# Tuning a nanobody against a halobacterial winged helix protein

The target is a winged helix DNA-binding domain-containing protein from Halobacteria: MDLPPDLTLIHQPTRLQIMGLLYRNRDVSYTRIRDLLDLTDGNLASHAESLEDAGYIETRQAWTQSGFETRYRITQSGVSTFQTYLQELRQFLDEVESE

The starting binder is a nanobody of 126 residues: QVQLVESGGALVQPGGSLRLSCAASGFTFSNYTMRWYRQAPGKEREWVAAIITGDGTTTYEDSVKGRFTISRDDARNTVYLQMNSLKPEDTAVYYCAAKERYNDSDGPYHLGQKHWGQGTQVTVSS

Co-folded model of the target and the binder:
């Protein structure tokens, strides 16, 4: 599969999982993502930083009853880019499956 | 203390250019990603551009790609945003931000923490 350069960032296993989770849920806590995807703090932080640097997600901090919490939110740019990625992936699958 | 001071905001005509500056004190750029944001009246603050410490990789929001350029001068601890082909939709208060890169010894407390400047007004109008 030959992806445009701007989609290559999303086509990494961990970053794809993070984007997929945020695409469906919009805003998810750091702890929930880490636990659902079975990531270390360093691994999650590094991949999320790459996505935020590209403008696909924003990290923010919030106070809750249980204390300080880090959250991630998908941006409109992130939504649009992920939708394009899914279209490319679907085209690739159609090609492979059709012969 | 970390301090960021933006300057260079002005009133310009459509198609014009401006260069914004962000002078940093209280830290050096080696551990930070420097970012520009903007906030138009009645809208949420949105990311515009980033320059990453280390290899100096730059990233841009889609609507400014090809028109805006982020750069830095490490010797002067200053980040710049060169804005060309300005449009009325670029009218906003522009903010400089410094985001510390993740460090295992800091843990998750510092994820997403940003230091902000006070902003500089850019107005693009006839």
């Amino acid at each position: 599969m030959d992806l445009p350069p701007d989609l290559t960032l999303i086509h990494q296993p961990t970053r794809l999982q993070i984007m997929g989770l945020l695409y469906r849920n919009r805003d998810v806590s750091y702890t929930r993502i880490r636990d659902l995807l079975d990531l270390t703090d360093g691994n999650l932080a590094s991949h999320a930083e790459s996505l935020e640097d590209a403008g696909y997600i924003e990290t923010r901090q919030a106070w809750t009853q249980s204390g300080f919490e880090t959250r991630y939110r998908i941006t409109q740019s992130g939504v649009s880019t992920f939708q394009t990625y899914l279209q490319e992936l679907r085209q690739f699958l159609d090609e492979v499956e059709s012969e | 203390q970390v301090q960021l001071v933006e300057s260079g905001g002005a009133l310009v005509q459509p198609g014009g250019s401006l260069r914004l500056s962000c002078a940093a004190s209280g830290f050096t750029f080696s551990n930070y990603t420097m970012r520009w944001y903007r906030q138009a009246p009645g809208k949420e603050r949105e990311w515009v551009a980033a320059i990453i410490t280390g290899d100096g990789t730059t990233t841009y929001e889609d609507s400014v790609k090809g028109r805006f350029t982020i750069s830095r001068d490490d010797a002067r601890n200053t980040v710049y945003l060169q804005m060309n082909s300005l449009k009325p939709e670029d009218t906003a208060v522009y903010y400089c931000a410094a985001k510390e890169r993740y460090n295992d010894s800091d843990g998750p407390y510092h994820l997403g923490q940003k230091h902000w400047g006070q902003g500089t007004q850019v107005t693009v109008s006839s």

Residues are numbered sequentially along each chain, not by an antibody convention. The site has a helical part, including target A45 and the acidic E49, E52 and D53, and a strand part, including target E58 to Q61 and F68 to T70. Binder R35 in CDR1 and K99, R101 and K114 in CDR3 form salt bridges with the site's acidic residues, while binder P108 and L111 rest against target Y30.

All structures and outcomes here are computational, coming from structure prediction rather than an assay. Each design is made from the best one so far, called the parent, and is compared with it.

## Design 1: R101→E

Adding R101→E to the binder should make binding much weaker. In the parent, this CDR3 arginine lies against target E49 and forms salt bridges with E49 and D53. The variant cannot be placed reliably on the target, plausibly because glutamate turns attraction into repulsion. R101 stays.

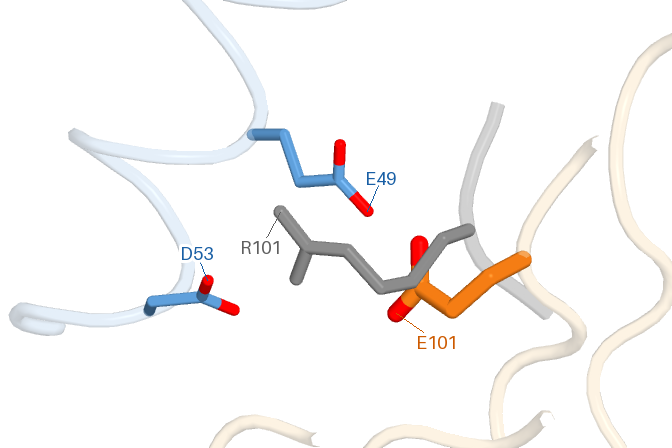
R101→E overlaid on the parent's pose near target E49 and D53, with the old side chain gray, the new one orange and target residues blue. The close-ups each come from a single predicted structure, whose polar contacts are dashed; the description keeps to bonds found in a majority of the models.

## Design 2: G107→P + Y109→E

The G107→P + Y109→E variant is predicted to bind about as strongly as the parent. CDR3 position 107 makes no lasting contact as either residue. Binder Y109 hydrogen bonds through its backbone to target Q61, whereas E109 only brushes Q61, F68 and T70. New packing between binder P108 and target D41 may offset that loss. The parent is kept.

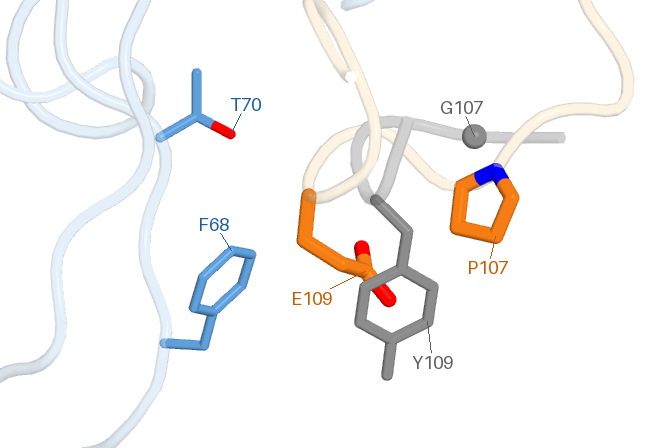
G107→P + Y109→E, with target F68 and T70.

## Design 3: T53→P

If T53→P is made, binding is expected to be much better. Neither threonine nor proline at this CDR2 position steadily touches the target, but binder L111 gains a backbone hydrogen bond to target T70. Proline restricts backbone rotation and may steady the binding surface, although the contacts alone do not explain so large a gain. This design becomes the parent.

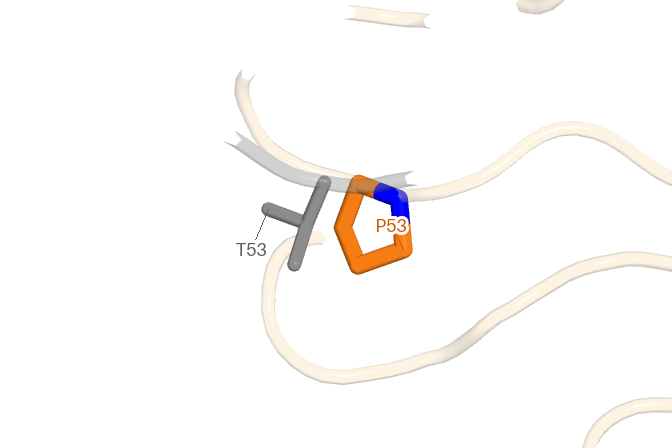
T53→P, with no target residue near enough to draw.

## Design 4: Y109→K + Q113→I

With Y109→K + Q113→I, the predicted affinity falls sharply. Both CDR3 residues meet target Q61 in the parent, Y109 through a backbone hydrogen bond and Q113 through packing. The variant has no dependable bound arrangement, so the effects of the new charge and the branched side chain cannot be separated. Neither is kept.

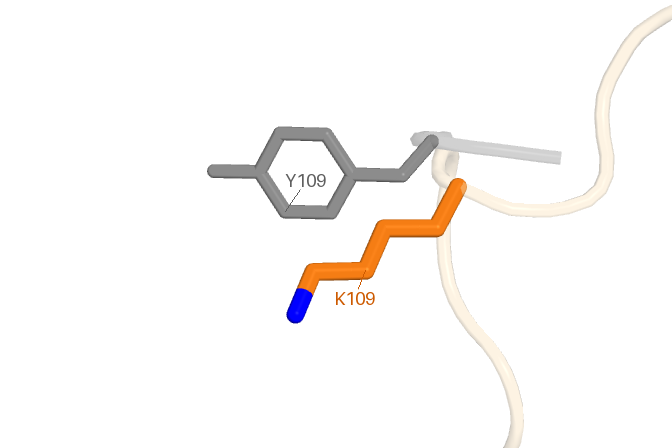
Y109→K, with no target residue within drawing range.

## Design 5: T59→F + G112→T

The modelled complex bearing T59→F + G112→T is likely far looser than the parent's. Binder T59, in CDR2, hydrogen bonds to the backbone of target D53 and packs against D53 and A54. Binder G112, in CDR3, skims target T59, R60, Q61 and T70. Phenylalanine lacks the bonding hydroxyl, and both mutations add bulk, so either could explain why no convincing complex emerges. The parent stands.

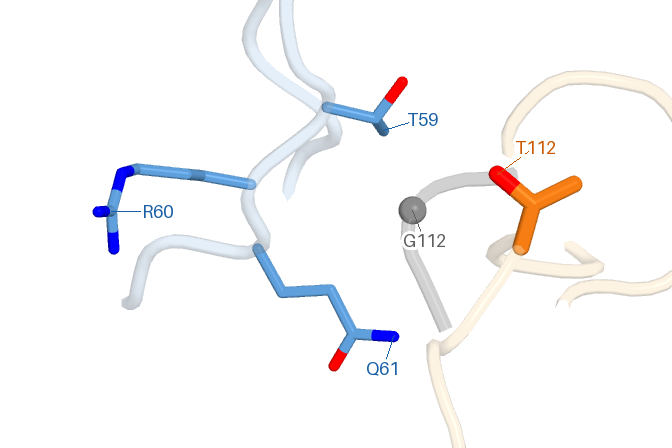
G112→T beside target T59, R60 and Q61.

## Design 6: S105→P + K114→Q

The computed verdict on S105→P + K114→Q is greatly reduced binding. Binder S105 has no stable target contact, but K114 pairs with target E52 and E58 and hydrogen bonds to the backbone of target T59. Neutral glutamine cannot form salt bridges, a likely reason for the variant's uncertain placement, though proline could also distort CDR3. Both are discarded.

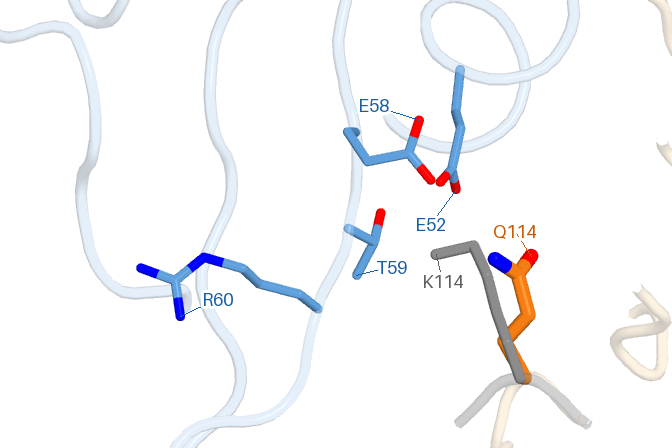
K114→Q overlaid on the parent's pose, with target E52, E58, T59 and R60.

## Design 7: R101→K + G112→E

Introducing R101→K + G112→E is expected to weaken binding severely. Lysine retains the charge that binder R101 offers target E49 and D53, but has less reach and fewer hydrogen bond donors. Glutamate adds bulk and charge where binder G112 grazes the target strands. No reliable complex is found, either mutation could be responsible, and neither is retained.

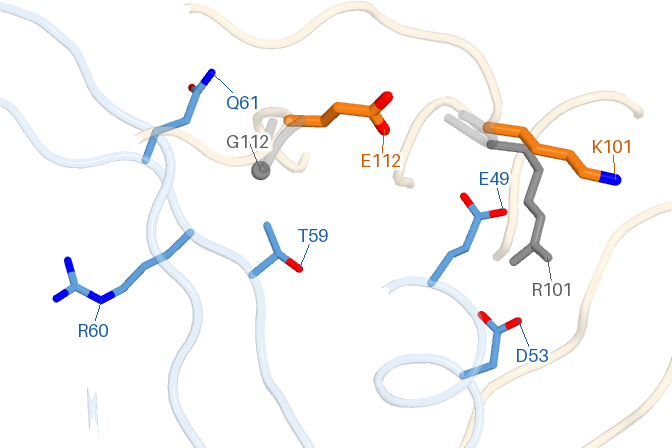
R101→K + G112→E overlaid on the parent's pose, with target E49, D53, T59, R60 and Q61.

## Design 8: Y102→P

The Y102→P variant is predicted to bind far less strongly than the parent. Binder Y102, in CDR3, covers target G42 and A45 and makes a backbone hydrogen bond to E49. Proline has neither an aromatic ring to lie over these small residues nor an amide hydrogen to donate, which may be why the variant finds no settled position. Y102 stays.

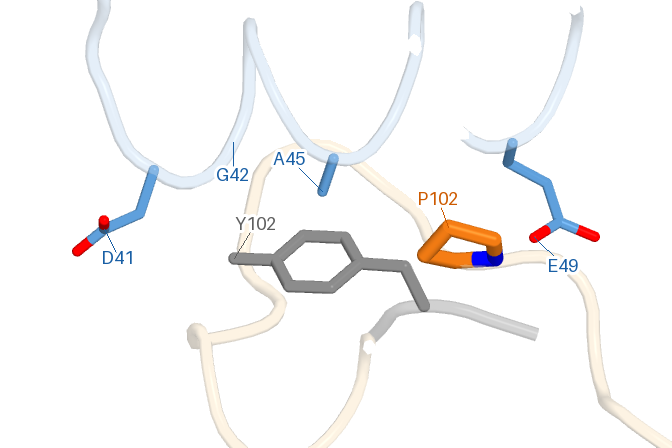
Y102→P beside target D41, G42, A45 and E49.

## Design 9: G112→S

If G112→S is made, binding is expected to be much poorer. Binder G112 only lightly touches target T59, R60, Q61 and T70, yet serine alone leaves the complex poorly defined. Together with designs 5 and 7, this suggests that the position lacks room for a side chain or needs backbone angles that favor glycine. G112 is kept.

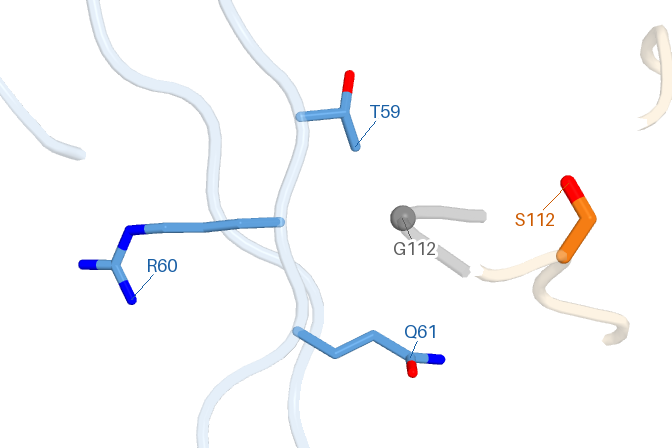
G112→S overlaid on the parent's pose, with target T59, R60 and Q61.

## Design 10: Y109→Q + L111→N

With Y109→Q + L111→N, the computed affinity drops steeply. Binder position 109 keeps its backbone hydrogen bond to target Q61. Binder L111 packs against target Y30, A45 and T70 and makes backbone hydrogen bonds to Q61 and T70, whereas N111 merely grazes Y30, A45, T59 and Y72. Losing this hydrophobic anchor seems the likelier cause, although neither mutation is tested alone. The parent remains.

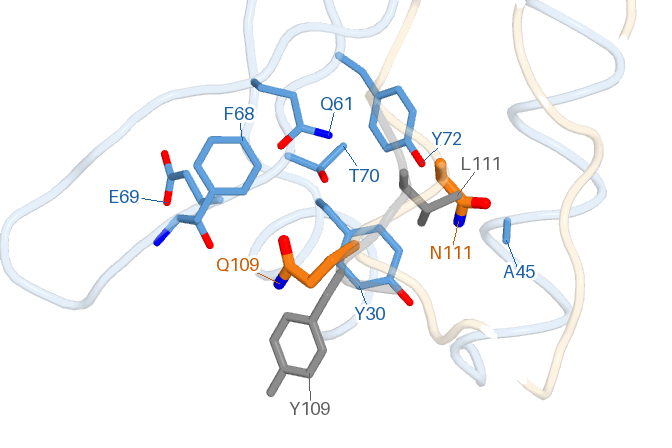
Y109→Q + L111→N among target Y30, A45, Q61, F68, T70 and Y72.

## Design 11: R35→V + Y102→E

The complex bearing R35→V + Y102→E is predicted to be much looser than the parent's. Binder R35 hydrogen bonds to the backbone of target E52 and pairs with E58, roles valine cannot fill. Glutamate replaces the binder ring covering target G42 and A45, bringing negative charge toward an acidic helix. Both may contribute to the lack of a clear binding mode, and both are dropped.

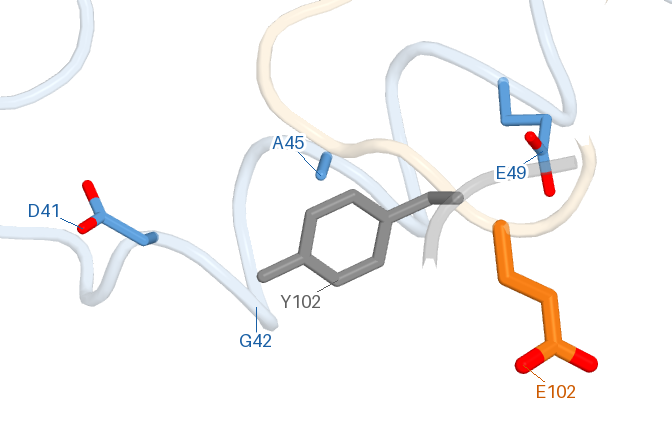
Y102→E overlaid on the parent's pose, with target D41, G42, A45 and E49.

## Design 12: R35→T + R101→Y

The predicted verdict on R35→T + R101→Y is sharply reduced binding. Two neutral residues replace the binder's salt bridge partners for target E58 (R35) and for target E49 and D53 (R101). The variant has no trustworthy placement, consistent with a need for positive charge here, though each mutation's share is unknown. Both arginines stay.

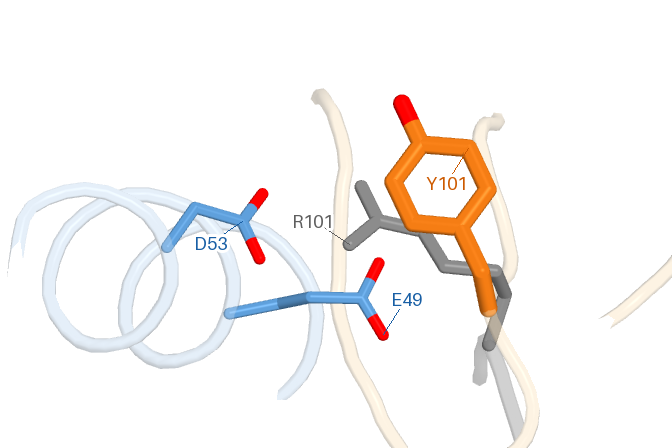
R101→Y overlaid on the parent's pose, with target E49 and D53.

## Design 13: K99→N + P108→R

Adding K99→N + P108→R should make the modelled binding far weaker. Binder K99 forms a salt bridge with target E52, and binder P108 sits against target Y30. Asparagine is short and neutral, while arginine exchanges a compact ring for a flexible charged chain. Either could account for the unresolved complex, and the parent is retained.

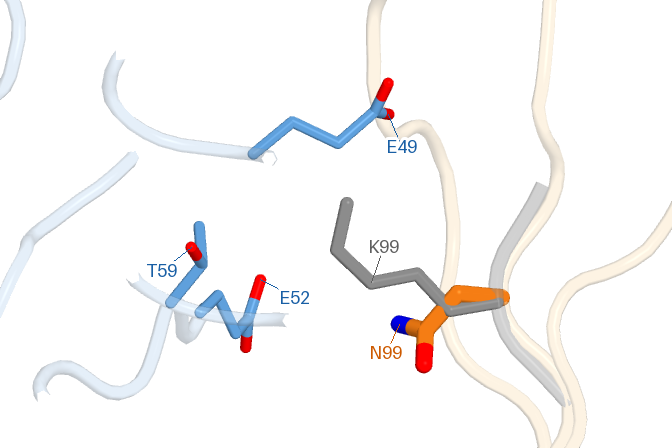
K99→N overlaid on the parent's pose, with target E49, E52 and T59.

## Design 14: P53→T + H110→G

The P53→T + H110→G variant is predicted to bind much more weakly than the parent. Neither binder residue has a persistent target contact to lose. Undoing design 3 probably costs something, but the variant also lacks the defined pose of the starting binder, from which it differs only by H110→G. H110 may therefore help shape CDR3. Neither mutation is carried forward.

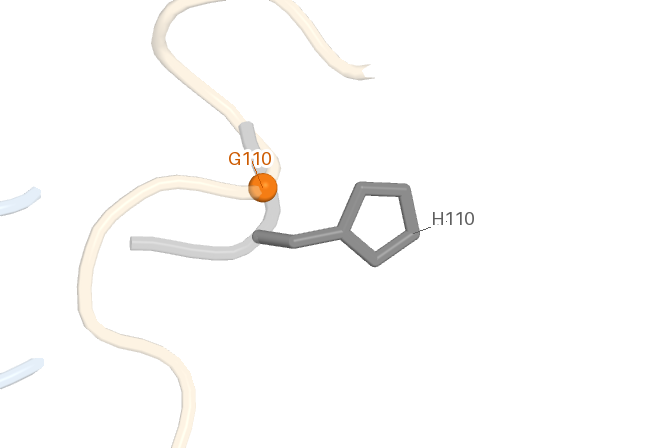
H110→G, with no target residue close enough to show.

## Design 15: P53→A + K114→Y

If P53→A + K114→Y is made, predicted binding is far poorer. Alanine removes the CDR2 proline, whose benefit appears indirect, and tyrosine removes the binder charge that links target E52 and E58. The variant cannot be positioned with confidence, and both losses may matter. The parent is unchanged.

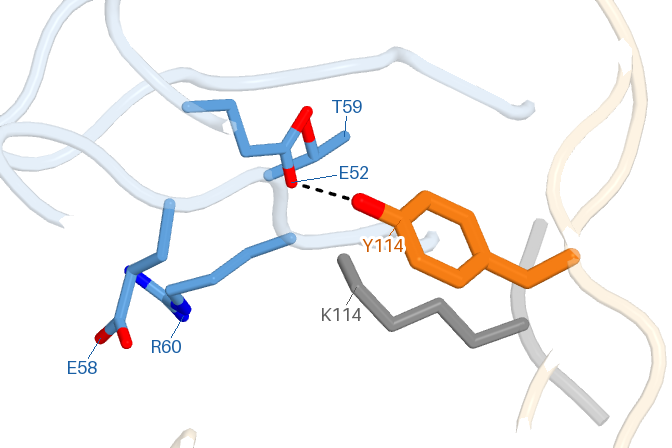
K114→Y beside target E52, E58, T59 and R60.

## Design 16: D55→S + D104→G

With D55→S + D104→G, the predicted affinity rises. CDR2 position 55 has no regular target contact before or after, and CDR3 position 104 loses only a glancing one with target G42. The backbone hydrogen bond to target T70 shifts from binder L111 to G112. Binder K114 gains a hydrogen bond to target T59, while K99 loses its salt bridge with target E52.

Removing two carboxylates may ease repulsion from the acidic site, and glycine may let CDR3 settle differently, but the gain can be assigned only to the pair. This design becomes the parent.

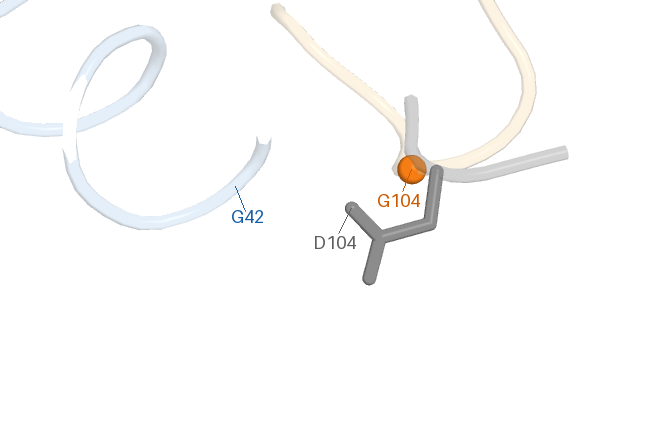
D104→G near target G42.

## Design 17: Q113→I + K114→Y

The modelled complex bearing Q113→I + K114→Y is likely much looser than the parent's. Binder I113 still packs against target Q61, but Y114 offers only a hydrogen bond to target E52 in place of lysine's links to E52, E58 and T59. Binder K99 regains its salt bridge, yet R35 and framework Y37 lose their bonds to target E58, and R35 no longer packs against E52. The pattern suggests that K114 organizes this polar network, although I113 may share the blame. Both mutations are rejected.

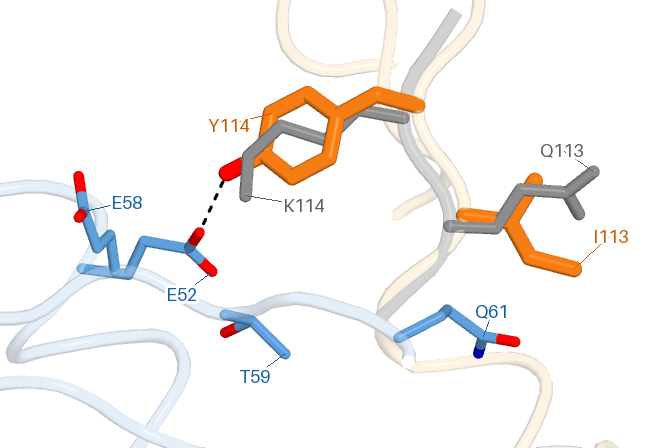
Q113→I + K114→Y, with target E52, E58, T59 and Q61.

## Design 18: G107→P + Y109→E

The computed verdict on G107→P + Y109→E is improved binding. Binder position 107 still makes no lasting contact. E109, like the tyrosine, packs against target F68 and makes backbone hydrogen bonds to Q61 and T70, while binder K99 recovers its salt bridge with target E52. The same pair is neutral in design 2, so its value depends on the mutations acquired since. Perhaps proline now stiffens a loop that is already well placed. Both mutations are kept.

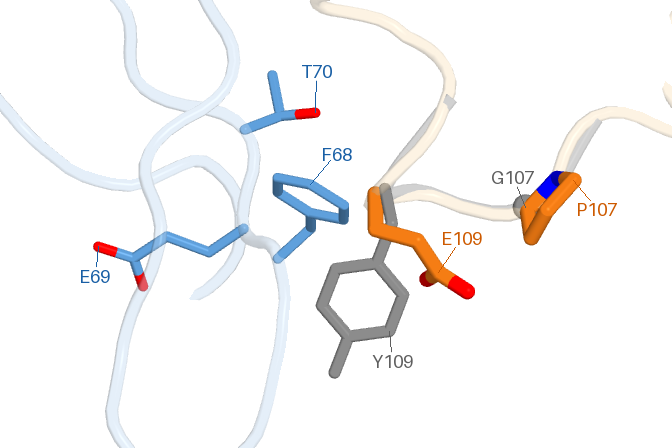
G107→P + Y109→E, with target F68, E69 and T70.

## The resulting binder

Design 18 is the best overall. It carries T53→P + D55→S + D104→G + G107→P + Y109→E, has a confidently modelled interface, and is predicted to bind far better than the starting nanobody.

Its sequence is: QVQLVESGGALVQPGGSLRLSCAASGFTFSNYTMRWYRQAPGKEREWVAAIIPGSGTTTYEDSVKGRFTISRDDARNTVYLQMNSLKPEDTAVYYCAAKERYNGSDPPEHLGQKHWGQGTQVTVSS

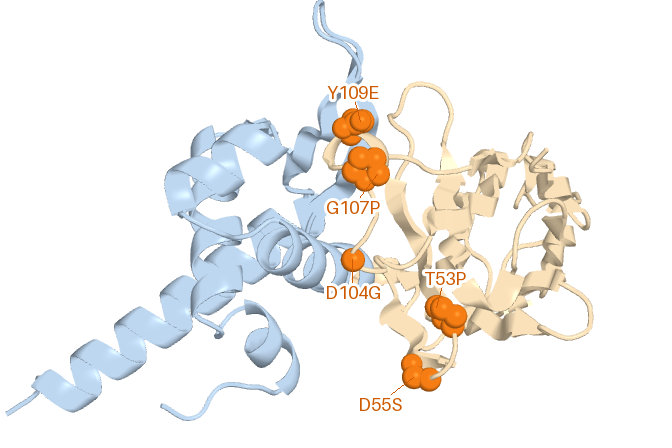
The final complex, with the target pale blue, the binder pale orange and side chains that differ from the start as orange spheres.

## What this target wants

The predictions favor long, positive side chains at binder positions 35, 99, 101 and 114, facing target E49, E52, D53 and E58. They also favor aromatic Y102 over target G42 and A45, nonpolar P108 and L111 against target Y30, and a small hydroxyl-bearing residue at binder 59. Several of these preferences rest on paired mutations. Binder Y37, E44, W47 and I52 also make contacts but are untested.

Along the target strands, the CDR3 backbone supplies much of the hydrogen bonding. Glycine is favored at binder 112, while 109 can make its contacts as tyrosine or glutamate. The changes to avoid are neutralizing or reversing the basic residues, putting proline at 102, making 111 polar and adding a side chain at 112. The predicted gains come mostly from around the main contacts: proline at 53, the joint removal of aspartates 55 and 104, and, in that setting, P107 with E109.